# Side-chain changes in a nanobody against an Aquitalea AraC-family regulator

The starting design was a 122-residue nanobody (VHH) facing an AraC-family transcriptional regulator from Aquitalea, possibly a single domain of it. All structures and binding effects were computed, not measured.

Target: MIFLRTPLLELAGIQATAAGFPKHTHDEYVISANLGGLEEVWLDGRRFEVRPDMLTVYAPGAVQASRSLSGEDWQCLSLYVAPAAFPSYFDCPPPDLPSLLQRPDLAAALRQLAVQDASLREEAIIALLARLPRQGAAAANSASHRGSVLLQRVQQQLLDDLSQPLTLDALAQQAGITPAHLVRSFHQACGLPPLAWQMQQRMAEARRRLRAGEAIIAVALATGFADQAHFSKAFSRFCGMTPGRYRQINF

Starting nanobody: QVQLQESGGGLVQAGGSLRLSCAASGTITSDDSMGWYRQAPGKERELVAGIGSIGFTLYADSVKGRFTISRDNAKNTVYLQMNSLKPEDTAVYYCAVSKEGGNFGVSSVDYWGQGTQVTVSS

Modelled complex:
């Protein structure tokens, strides 16, 4: 089951039989979280057990195999990351990553991608990849005064362009930083990634216009939705009721 | 157009079981996602269990191991077996269909049922 497919990323739900997977390789990084069960992984001559509170990371070209230790079929979510994603998102070469992580928080974050709004999924994946421990010297760079001014400009641009379809790539390019730097720095400063934060502002604006009695189609277009149907789905999701019902409330 | 009819809700004692059923009318394929969502008073609607293409299933952490989703493609029917029910499972349960595929989020839902009340007394 495919949740996302781009040139750089694929997120898939995998149904595995108890016999598991024979020896194979991938051209991508494969980052997986099991939804249950107990898996035995063979990776380059080593064996280890994988529980649902763990992530496995398979490097490009690594020979891997697996089976169920419980003798039962299992499921996982697997994130396939092209090596080119790292220079594109992070301006770094494809990194060495640990093969097994005891990180319930990262395993939960990976599973959360399956219920994430599709338009926000890429930035959530970038945020997840940024949290993976890197082998070697990671240059930790604290936020500077110049970084704070830059983020205020991005915030203002997102507010000025509520009706415009913006991508992470376009925002990052205009800011002169990588998409990963934008996502991390913006989340640190604002409590949400850039497009998730803008979605909150779009919904606040939509509520204001609906309270003012504006036509639902006009509100949809003013808040960056292609049509009323897409707007109504998003509004109901984020605000808990339909736009029509919300407009009828007298306060 | 798809219409959804839920059944099997009601009042049950803590530790009890219920089986919800949802019959879908209209065009449904095996590539469409179906699921159960719930909304407790004062809370947001949340995924309980979803079933997608190839029979892939996803459960909320709060129900994992207690609830089982299944699908009968021949009848266009999705089921939720709810075991070891707790008072915190009290909510309106909604059947849902997504035509977008590959998403169990509330935002991906194209069709909702009317909902069925499940009440778990202590």
């Amino acid at each position: 089951m495919i949740f996302l497919r781009t040139p750089l990323l694929e997120l898939a739900g995998i149904q595995a039989t108890a016999a598991g997977f024979p020896k194979h390789t991938h051209d991508e990084y494969v980052i997986s979280a099991n939804l249950g069960g107990l898996e035995e992984v063979w990776l380059d001559g080593r064996r280890f057990e994988v529980r649902p509170d763990m992530l496995t990371v398979y490097a490009p070209g690594a020979v891997q195999a697996s089976r169920s230790l419980s003798g039962e079929d299992w499921q996982c979510l697997s994130l396939y990351v092209a090596p080119a994603a790292f220079p594109s998102y992070f301006d770094c070469p494809p990194p060495d990553l640990p093969s097994l992580l005891q990180r319930p928080d990262l395993a939960a974050a990976l599973r959360q991608l399956a219920v994430q709004d599709a338009s926000l999924r890429e930035e959530a994946i970038i945020a997840l990849l940024a949290r993976l421990p890197r082998q070697g010297a990671a240059a930790a760079n604290s936020a500077s005064h110049r970084g704070s001014v830059l983020l205020q400009r991005v915030q203002q641009q997102l507010l000025d362009d509520l009706s415009q379809p913006l991508t992470l790539d376009a925002l990052a390019q205009q800011a002169g930083i990588t998409p990963a730097h934008l996502v991390r720095s913006f989340h640190q400063a604002c409590g949400l990634p850039p497009l998730a934060w803008q979605m909150q502002q779009r919904m606040a604006e939509a509520r204001r216009r609906l309270r003012a009695g504006e036509a639902i189609i006009a509100v949809a277009l003013a808040t960056g939705f292609a049509d009323q149907a897409h707007f109504s789905k998003a509004f109901s999701r984020f605000c808990g009721m339909t736009p029509g019902r919300y407009r009828q409330i007298n306060f | 157009q798809v219409q959804l009819q839920e059944s099997g809700g009601g009042l049950v004692q803590a530790g009890g079981s219920l089986r919800l059923s949802c019959a879908a009318s209209g065009t449904i394929t095996s590539d469409d996602s179906m699921g159960w969502y719930r909304q407790a008073p004062g809370k947001e609607r949340e995924l309980v269990a979803g079933i997608g293409s190839i029979g892939f299933t996803l459960y909320a952490d709060s129900v994992k191991g207690r609830f089982t989703i299944s699908r009968d493609n021949a009848k266009n029917t999705v089921y939720l077996q709810m075991n070891s029910l707790k008072p915190e499972d009290t909510a309106v349960y909604y059947c849902a269909v997504s035509k977008e595929g590959g998403n169990f989020g509330v935002s991906s839902v194209d069709y909702w049922g009317q909902g069925t009340q499940v009440t778990v007394s202590s």

Numbering is sequential along each chain and follows no antibody scheme. In the nanobody's CDR2, F56 lay against target M1, F3, G13, I14, L35, Q75 and L77, T57 hydrogen-bonded to target Q75, and L58 rested on target L35. In CDR3, F104 covered target M1 and F3, N103 and S107 hydrogen-bonded to target R121 and D117, respectively, and E100 and D110 formed salt bridges with target K233.

Each variant was built on the best design so far, called the baseline. All changes were in the nanobody.

## 1. F104W

F104W was predicted to destabilize the complex severely. The original CDR3 phenylalanine packed on target M1 and F3, and its backbone hydrogen-bonded to that of target A114. The larger tryptophan gave no reliable binding pose, leaving no contacts to explain the loss. The starting design remained the baseline.

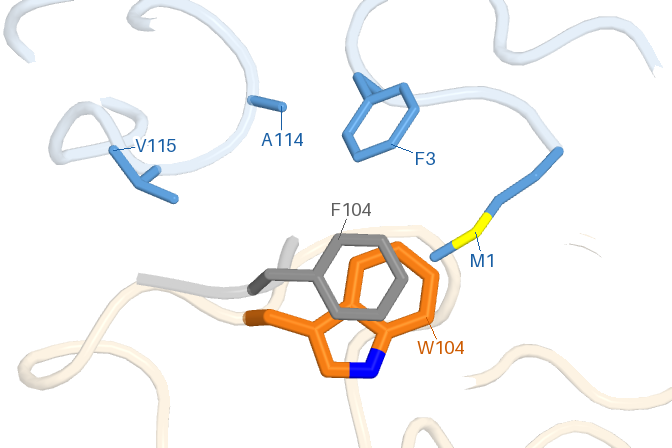
F104W overlaid on the earlier pose near target M1, F3, A114 and V115, with the old side chain gray, the new one orange and target residues blue. Throughout, dashed lines are the polar contacts of just the one model drawn; the discussion ignores those that don't recur across predictions.

## 2. G102V

For G102V, the computed result was a large loss of binding. This CDR3 glycine grazed target M1, I2, F3 and R121, whereas the valine variant could not be placed with confidence. A branched side chain may have restricted a backbone shape that glycine allows. The change was dropped.

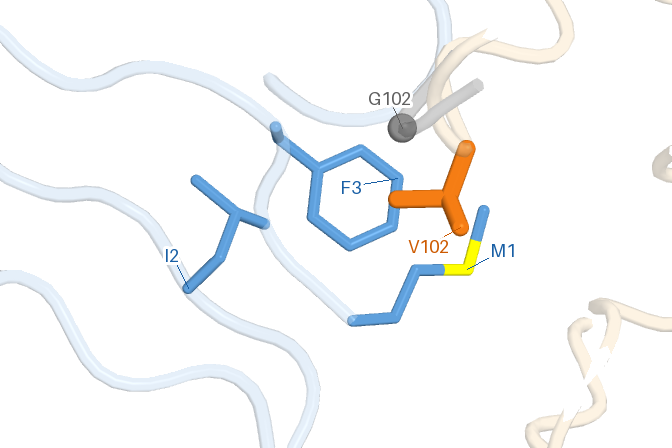
G102V overlaid on the earlier pose beside target M1, I2 and F3.

## 3. L58F+E100R+S108D

Introduced together, L58F+E100R+S108D improved predicted binding. In CDR2, F58 kept leucine's contact with target L35 and also reached the helical residues R111, A114 and V115. In CDR3, R100 gave up the salt bridge to target K233 and found no steady partner, while position 108 traded a light touch on K233 for light contact with target Q116, D117, A118 and R121.

Nanobody V109 gained a backbone hydrogen bond to target K233, and S107 stopped packing on target R237. Nanobody K64 no longer sat near the like-charged target R111. This variant alone could not apportion the credit, and all three changes entered the baseline.

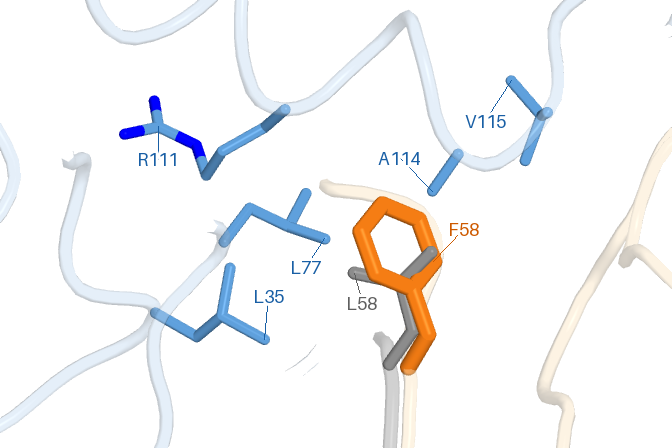
L58F with target L35, L77, R111, A114 and V115.

## 4. G102V

On the new baseline, G102V produced a steep decline in predicted affinity. Glycine had brushed target M1 and I2, and valine added only a marginal contact with F3. These contacts did not explain the decline, although it again fitted a need for glycine's flexibility. G102 was retained.

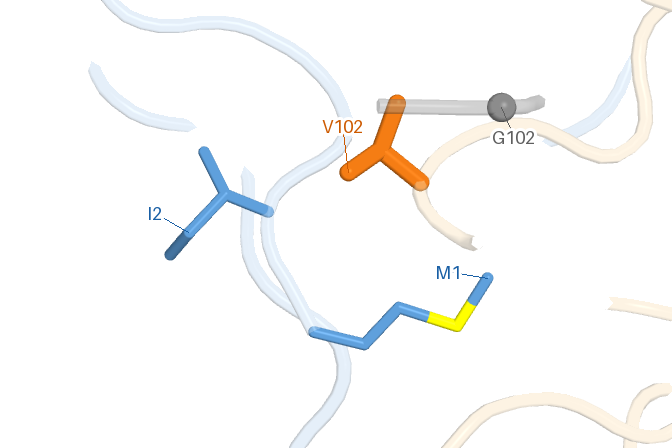
G102V next to target M1 and I2.

## 5. S107I

Against the target, S107I performed far worse than the baseline in the prediction. The CDR3 serine had hydrogen-bonded to target D117, and no credible pose emerged with isoleucine. Replacing a hydroxyl with a bulky nonpolar group probably suited that acidic neighbor poorly, and serine stayed.

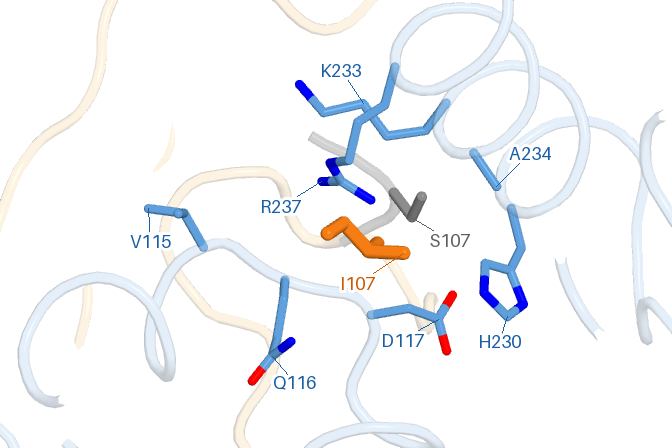
S107I among target V115, Q116, D117, K233, A234 and R237.

## 6. F104W

On this baseline, F104W appeared beneficial to predicted binding. Tryptophan packed on target M1 and F3 as phenylalanine had, and nanobody V106 gained a backbone hydrogen bond to target D117. The same change had been very costly in the starting design, so its effect apparently depended on the changes from variant 3, perhaps through how CDR3 was seated. W104 was carried forward.

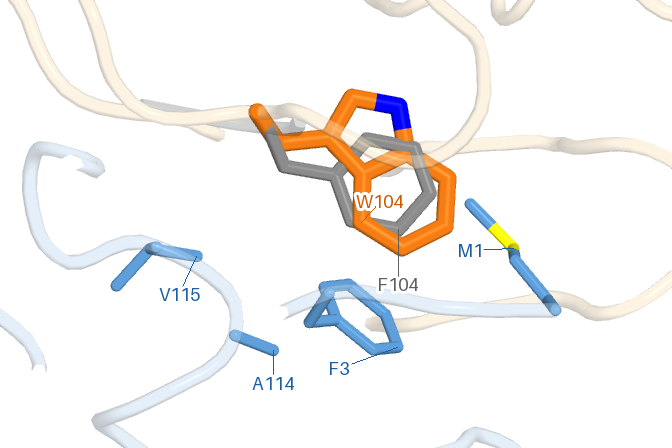
F104W with target M1, F3, A114 and V115.

## 7. S107Q

S107Q destabilized the modelled complex. Serine had hydrogen-bonded to target D117 through both backbone and side chain. Glutamine kept the backbone bond, but its side chain merely packed against D117. New packing of nanobody R45 on target R237, and of nanobody W112 on target K233, did not compensate. Together with S107I, this suggested that a short hydrogen-bond donor fitted best, and S107 was kept.

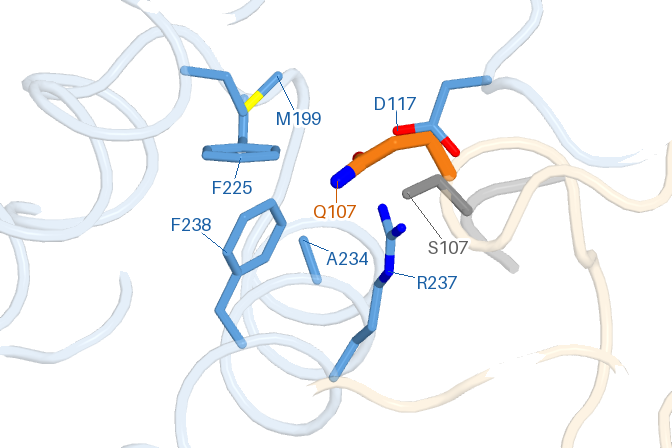
S107Q with target D117, M199, F225, A234, R237 and F238.

## 8. V106Q

When V106Q was examined, predicted binding fell far below the baseline. The CDR3 valine packed on target R237 while its backbone bonded to target D117. Glutamine yielded no dependable pose, possibly because a flexible polar side chain braced the loop against the arginine less well than compact valine. The change was discarded.

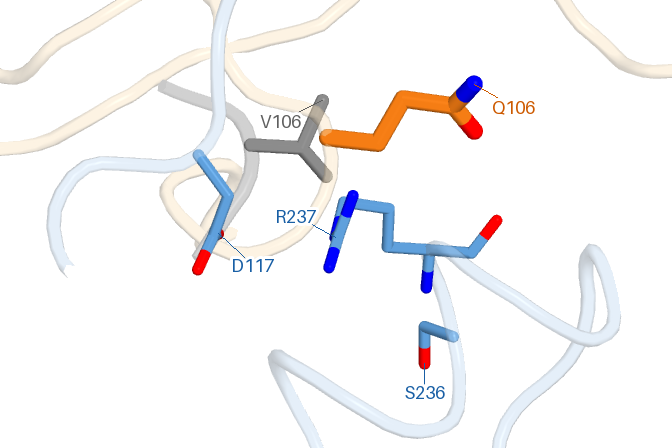
V106Q near target D117, S236 and R237.

## 9. F58L

Returning to leucine with F58L was a setback for predicted binding. Leucine still touched target L35 but lost the packing on R111, A114 and V115. This reversal isolated one change from variant 3 and indicated that the aromatic ring contributed in its own right, probably by spanning the target's loop and helix. F58 remained.

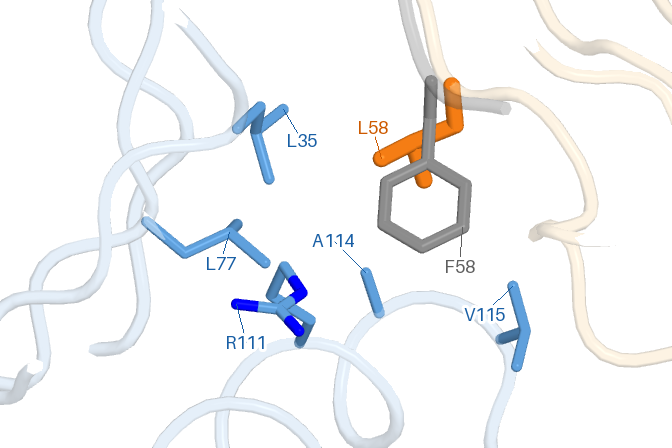
F58L with target L35, L77, R111, A114 and V115.

## 10. F56Y+F58Y+G105D

With F56Y+F58Y+G105D, computed affinity declined sharply, and no pose was assigned with confidence. Both CDR2 phenylalanines had occupied largely nonpolar surfaces, where added hydroxyls might lack partners. G105 in CDR3 had skimmed target V115, Q116, D117 and R121, so aspartate may have brought negative charge close to D117. No single change could be blamed, and none was kept.

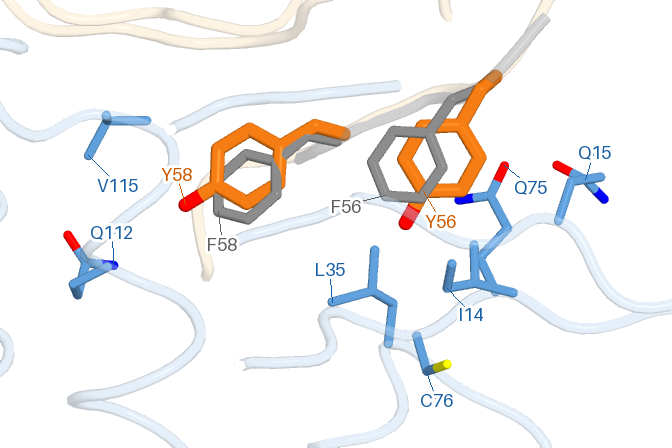
F56Y and F58Y overlaid on the earlier pose near target I14, Q15, L35, Q75 and V115.

## 11. G52M+I54L+D108N

The G52M+I54L+D108N variant was predicted to perform far worse than the baseline. In CDR2, G52 had lightly touched target M1, and I54 had grazed M1, G13 and Q15. In CDR3, D108 had hydrogen-bonded to the backbone of target A118, despite lying near the like-charged D117. Asparagine removed that charge, while methionine added bulk at position 52. With no trustworthy pose, their effects could not be separated, and the baseline stood.

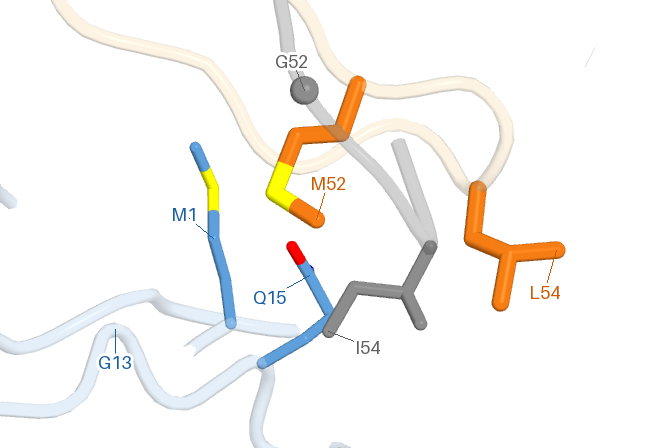
I54L and G52M overlaid on the earlier pose beside target M1, G13 and Q15.

## 12. F58L+W104F+S107G

F58L+W104F+S107G appeared strongly detrimental to predicted binding. L58 packed only on target L35, F104 still covered target M1 and F3, and G107 held target D117 by its backbone alone. Nanobody V106 also lost its backbone bond to D117, and nanobody D108 no longer lay near that residue. Weakening the CDR2 and CDR3 contacts together plausibly accounted for the size of the loss. The set was rejected.

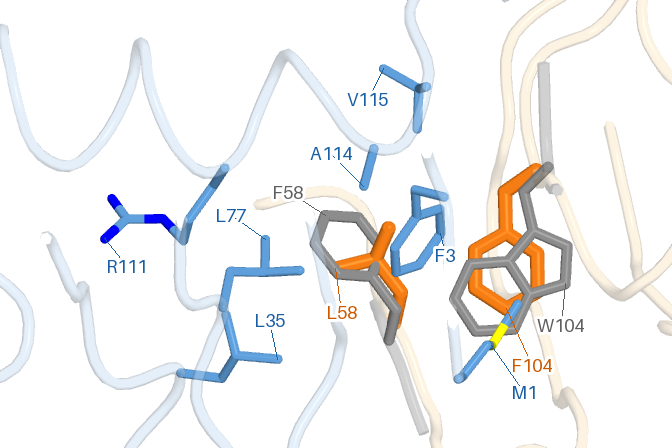
F58L and W104F with target M1, F3, L35, R111, A114 and V115.

## 13. G101Q

G101Q was computed to make the complex less stable. The CDR3 glycine had no steady target contact, and glutamine only brushed target M1 and I2. Nanobody G102 gained a backbone hydrogen bond to target R121, but N103 lost its bond to that arginine, and F56 lost its packing on target L77. The new side chain seemed to disturb the interface while adding little, and G101 was retained.

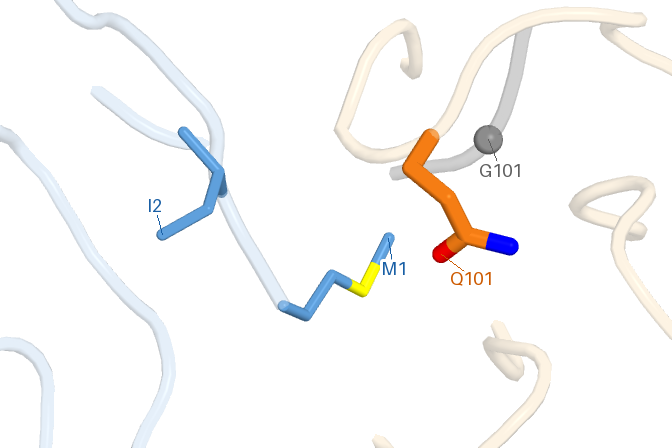
G101Q beside target M1 and I2.

## 14. G55L+F56W+G102A

For G55L+F56W+G102A, the result was a large predicted loss, with no convincing pose. In CDR2, G55 had grazed target Q15 and Q75, and F56 had packed broadly on the target's strands. In CDR3, G102 had skirted target M1, I2 and F3. Every change added bulk, so crowding or backbone strain was plausible, but the responsible position was not resolved. None was adopted.

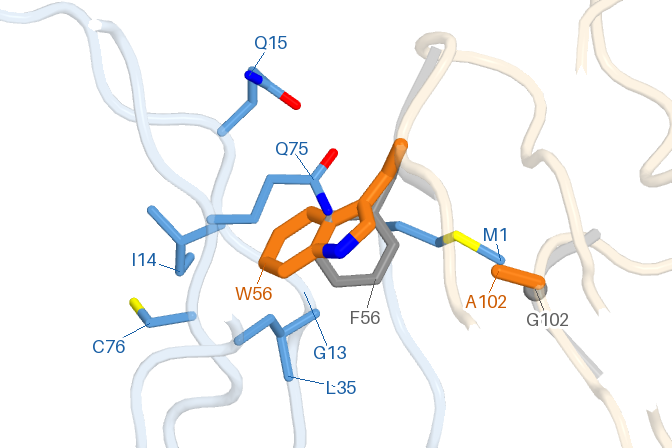
F56W and G102A overlaid on the earlier pose near target M1, G13, I14, L35 and Q75.

## 15. N103G

Introduced into CDR3, N103G was an improvement for predicted binding. Asparagine had hydrogen-bonded to target R121, whereas glycine only lightly touched target M1, F3, A114 and R121. The backbone of nanobody G102 now bonded to R121 instead, and W104 gained both packing on target A114 and a backbone-to-backbone hydrogen bond with it. Removing the side chain probably let the loop settle closer to the target. The change was kept.

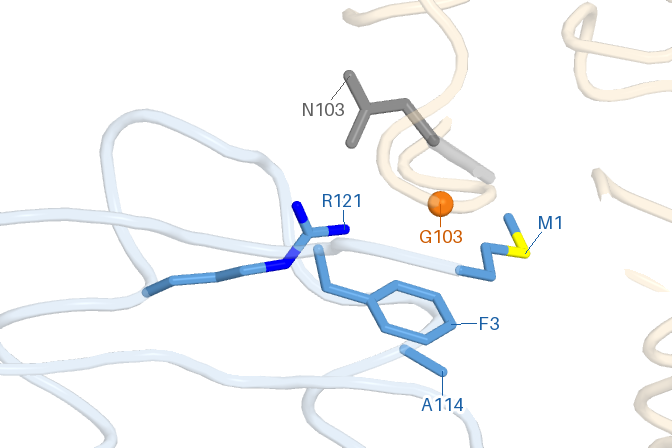
N103G with target M1, F3, A114 and R121.

## What the predictions favor

The best design carried L58F+E100R+S108D+F104W+N103G. It was predicted to bind far better than the starting design, with a confidently modelled interface.

Final nanobody: QVQLQESGGGLVQAGGSLRLSCAASGTITSDDSMGWYRQAPGKERELVAGIGSIGFTFYADSVKGRFTISRDNAKNTVYLQMNSLKPEDTAVYYCAVSKRGGGWGVSDVDYWGQGTQVTVSS

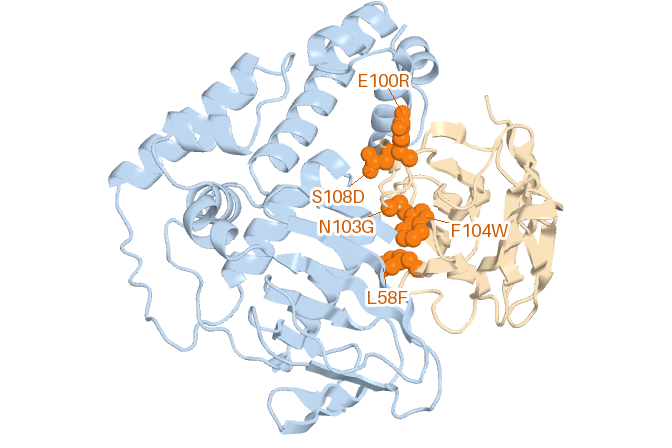
The final complex, with the target pale blue, the nanobody pale orange and side chains that differ from the start as orange spheres.

The predictions favor aromatic side chains on the target's largely nonpolar face. Nanobody F56 covered the strand residues around target M1, F3, I14 and L77, and F58 spanned target L35, R111, A114 and V115. W104 covered target M1, F3 and A114, but helped only after the changes at 58, 100 and 108 were present. Nanobody T57 and K64 added hydrogen bonds to target Q75 and L35, respectively.

In CDR3, they favor glycines at 101 to 103, a compact nonpolar valine at 106 against target R237, and a short hydroxyl side chain at 107 for target D117. Much of this loop's hold came from backbone hydrogen bonds to target A114, D117, R121 and K233, and the original salt bridges to K233 were absent from the final design.

The predictions argue against added bulk at nanobody positions 101, 102 and 107, glutamine at 106 and a smaller leucine at 58. Tyrosine or tryptophan at 56 and larger residues at 52, 55 and 105 also warrant caution, although they were tested only in combinations.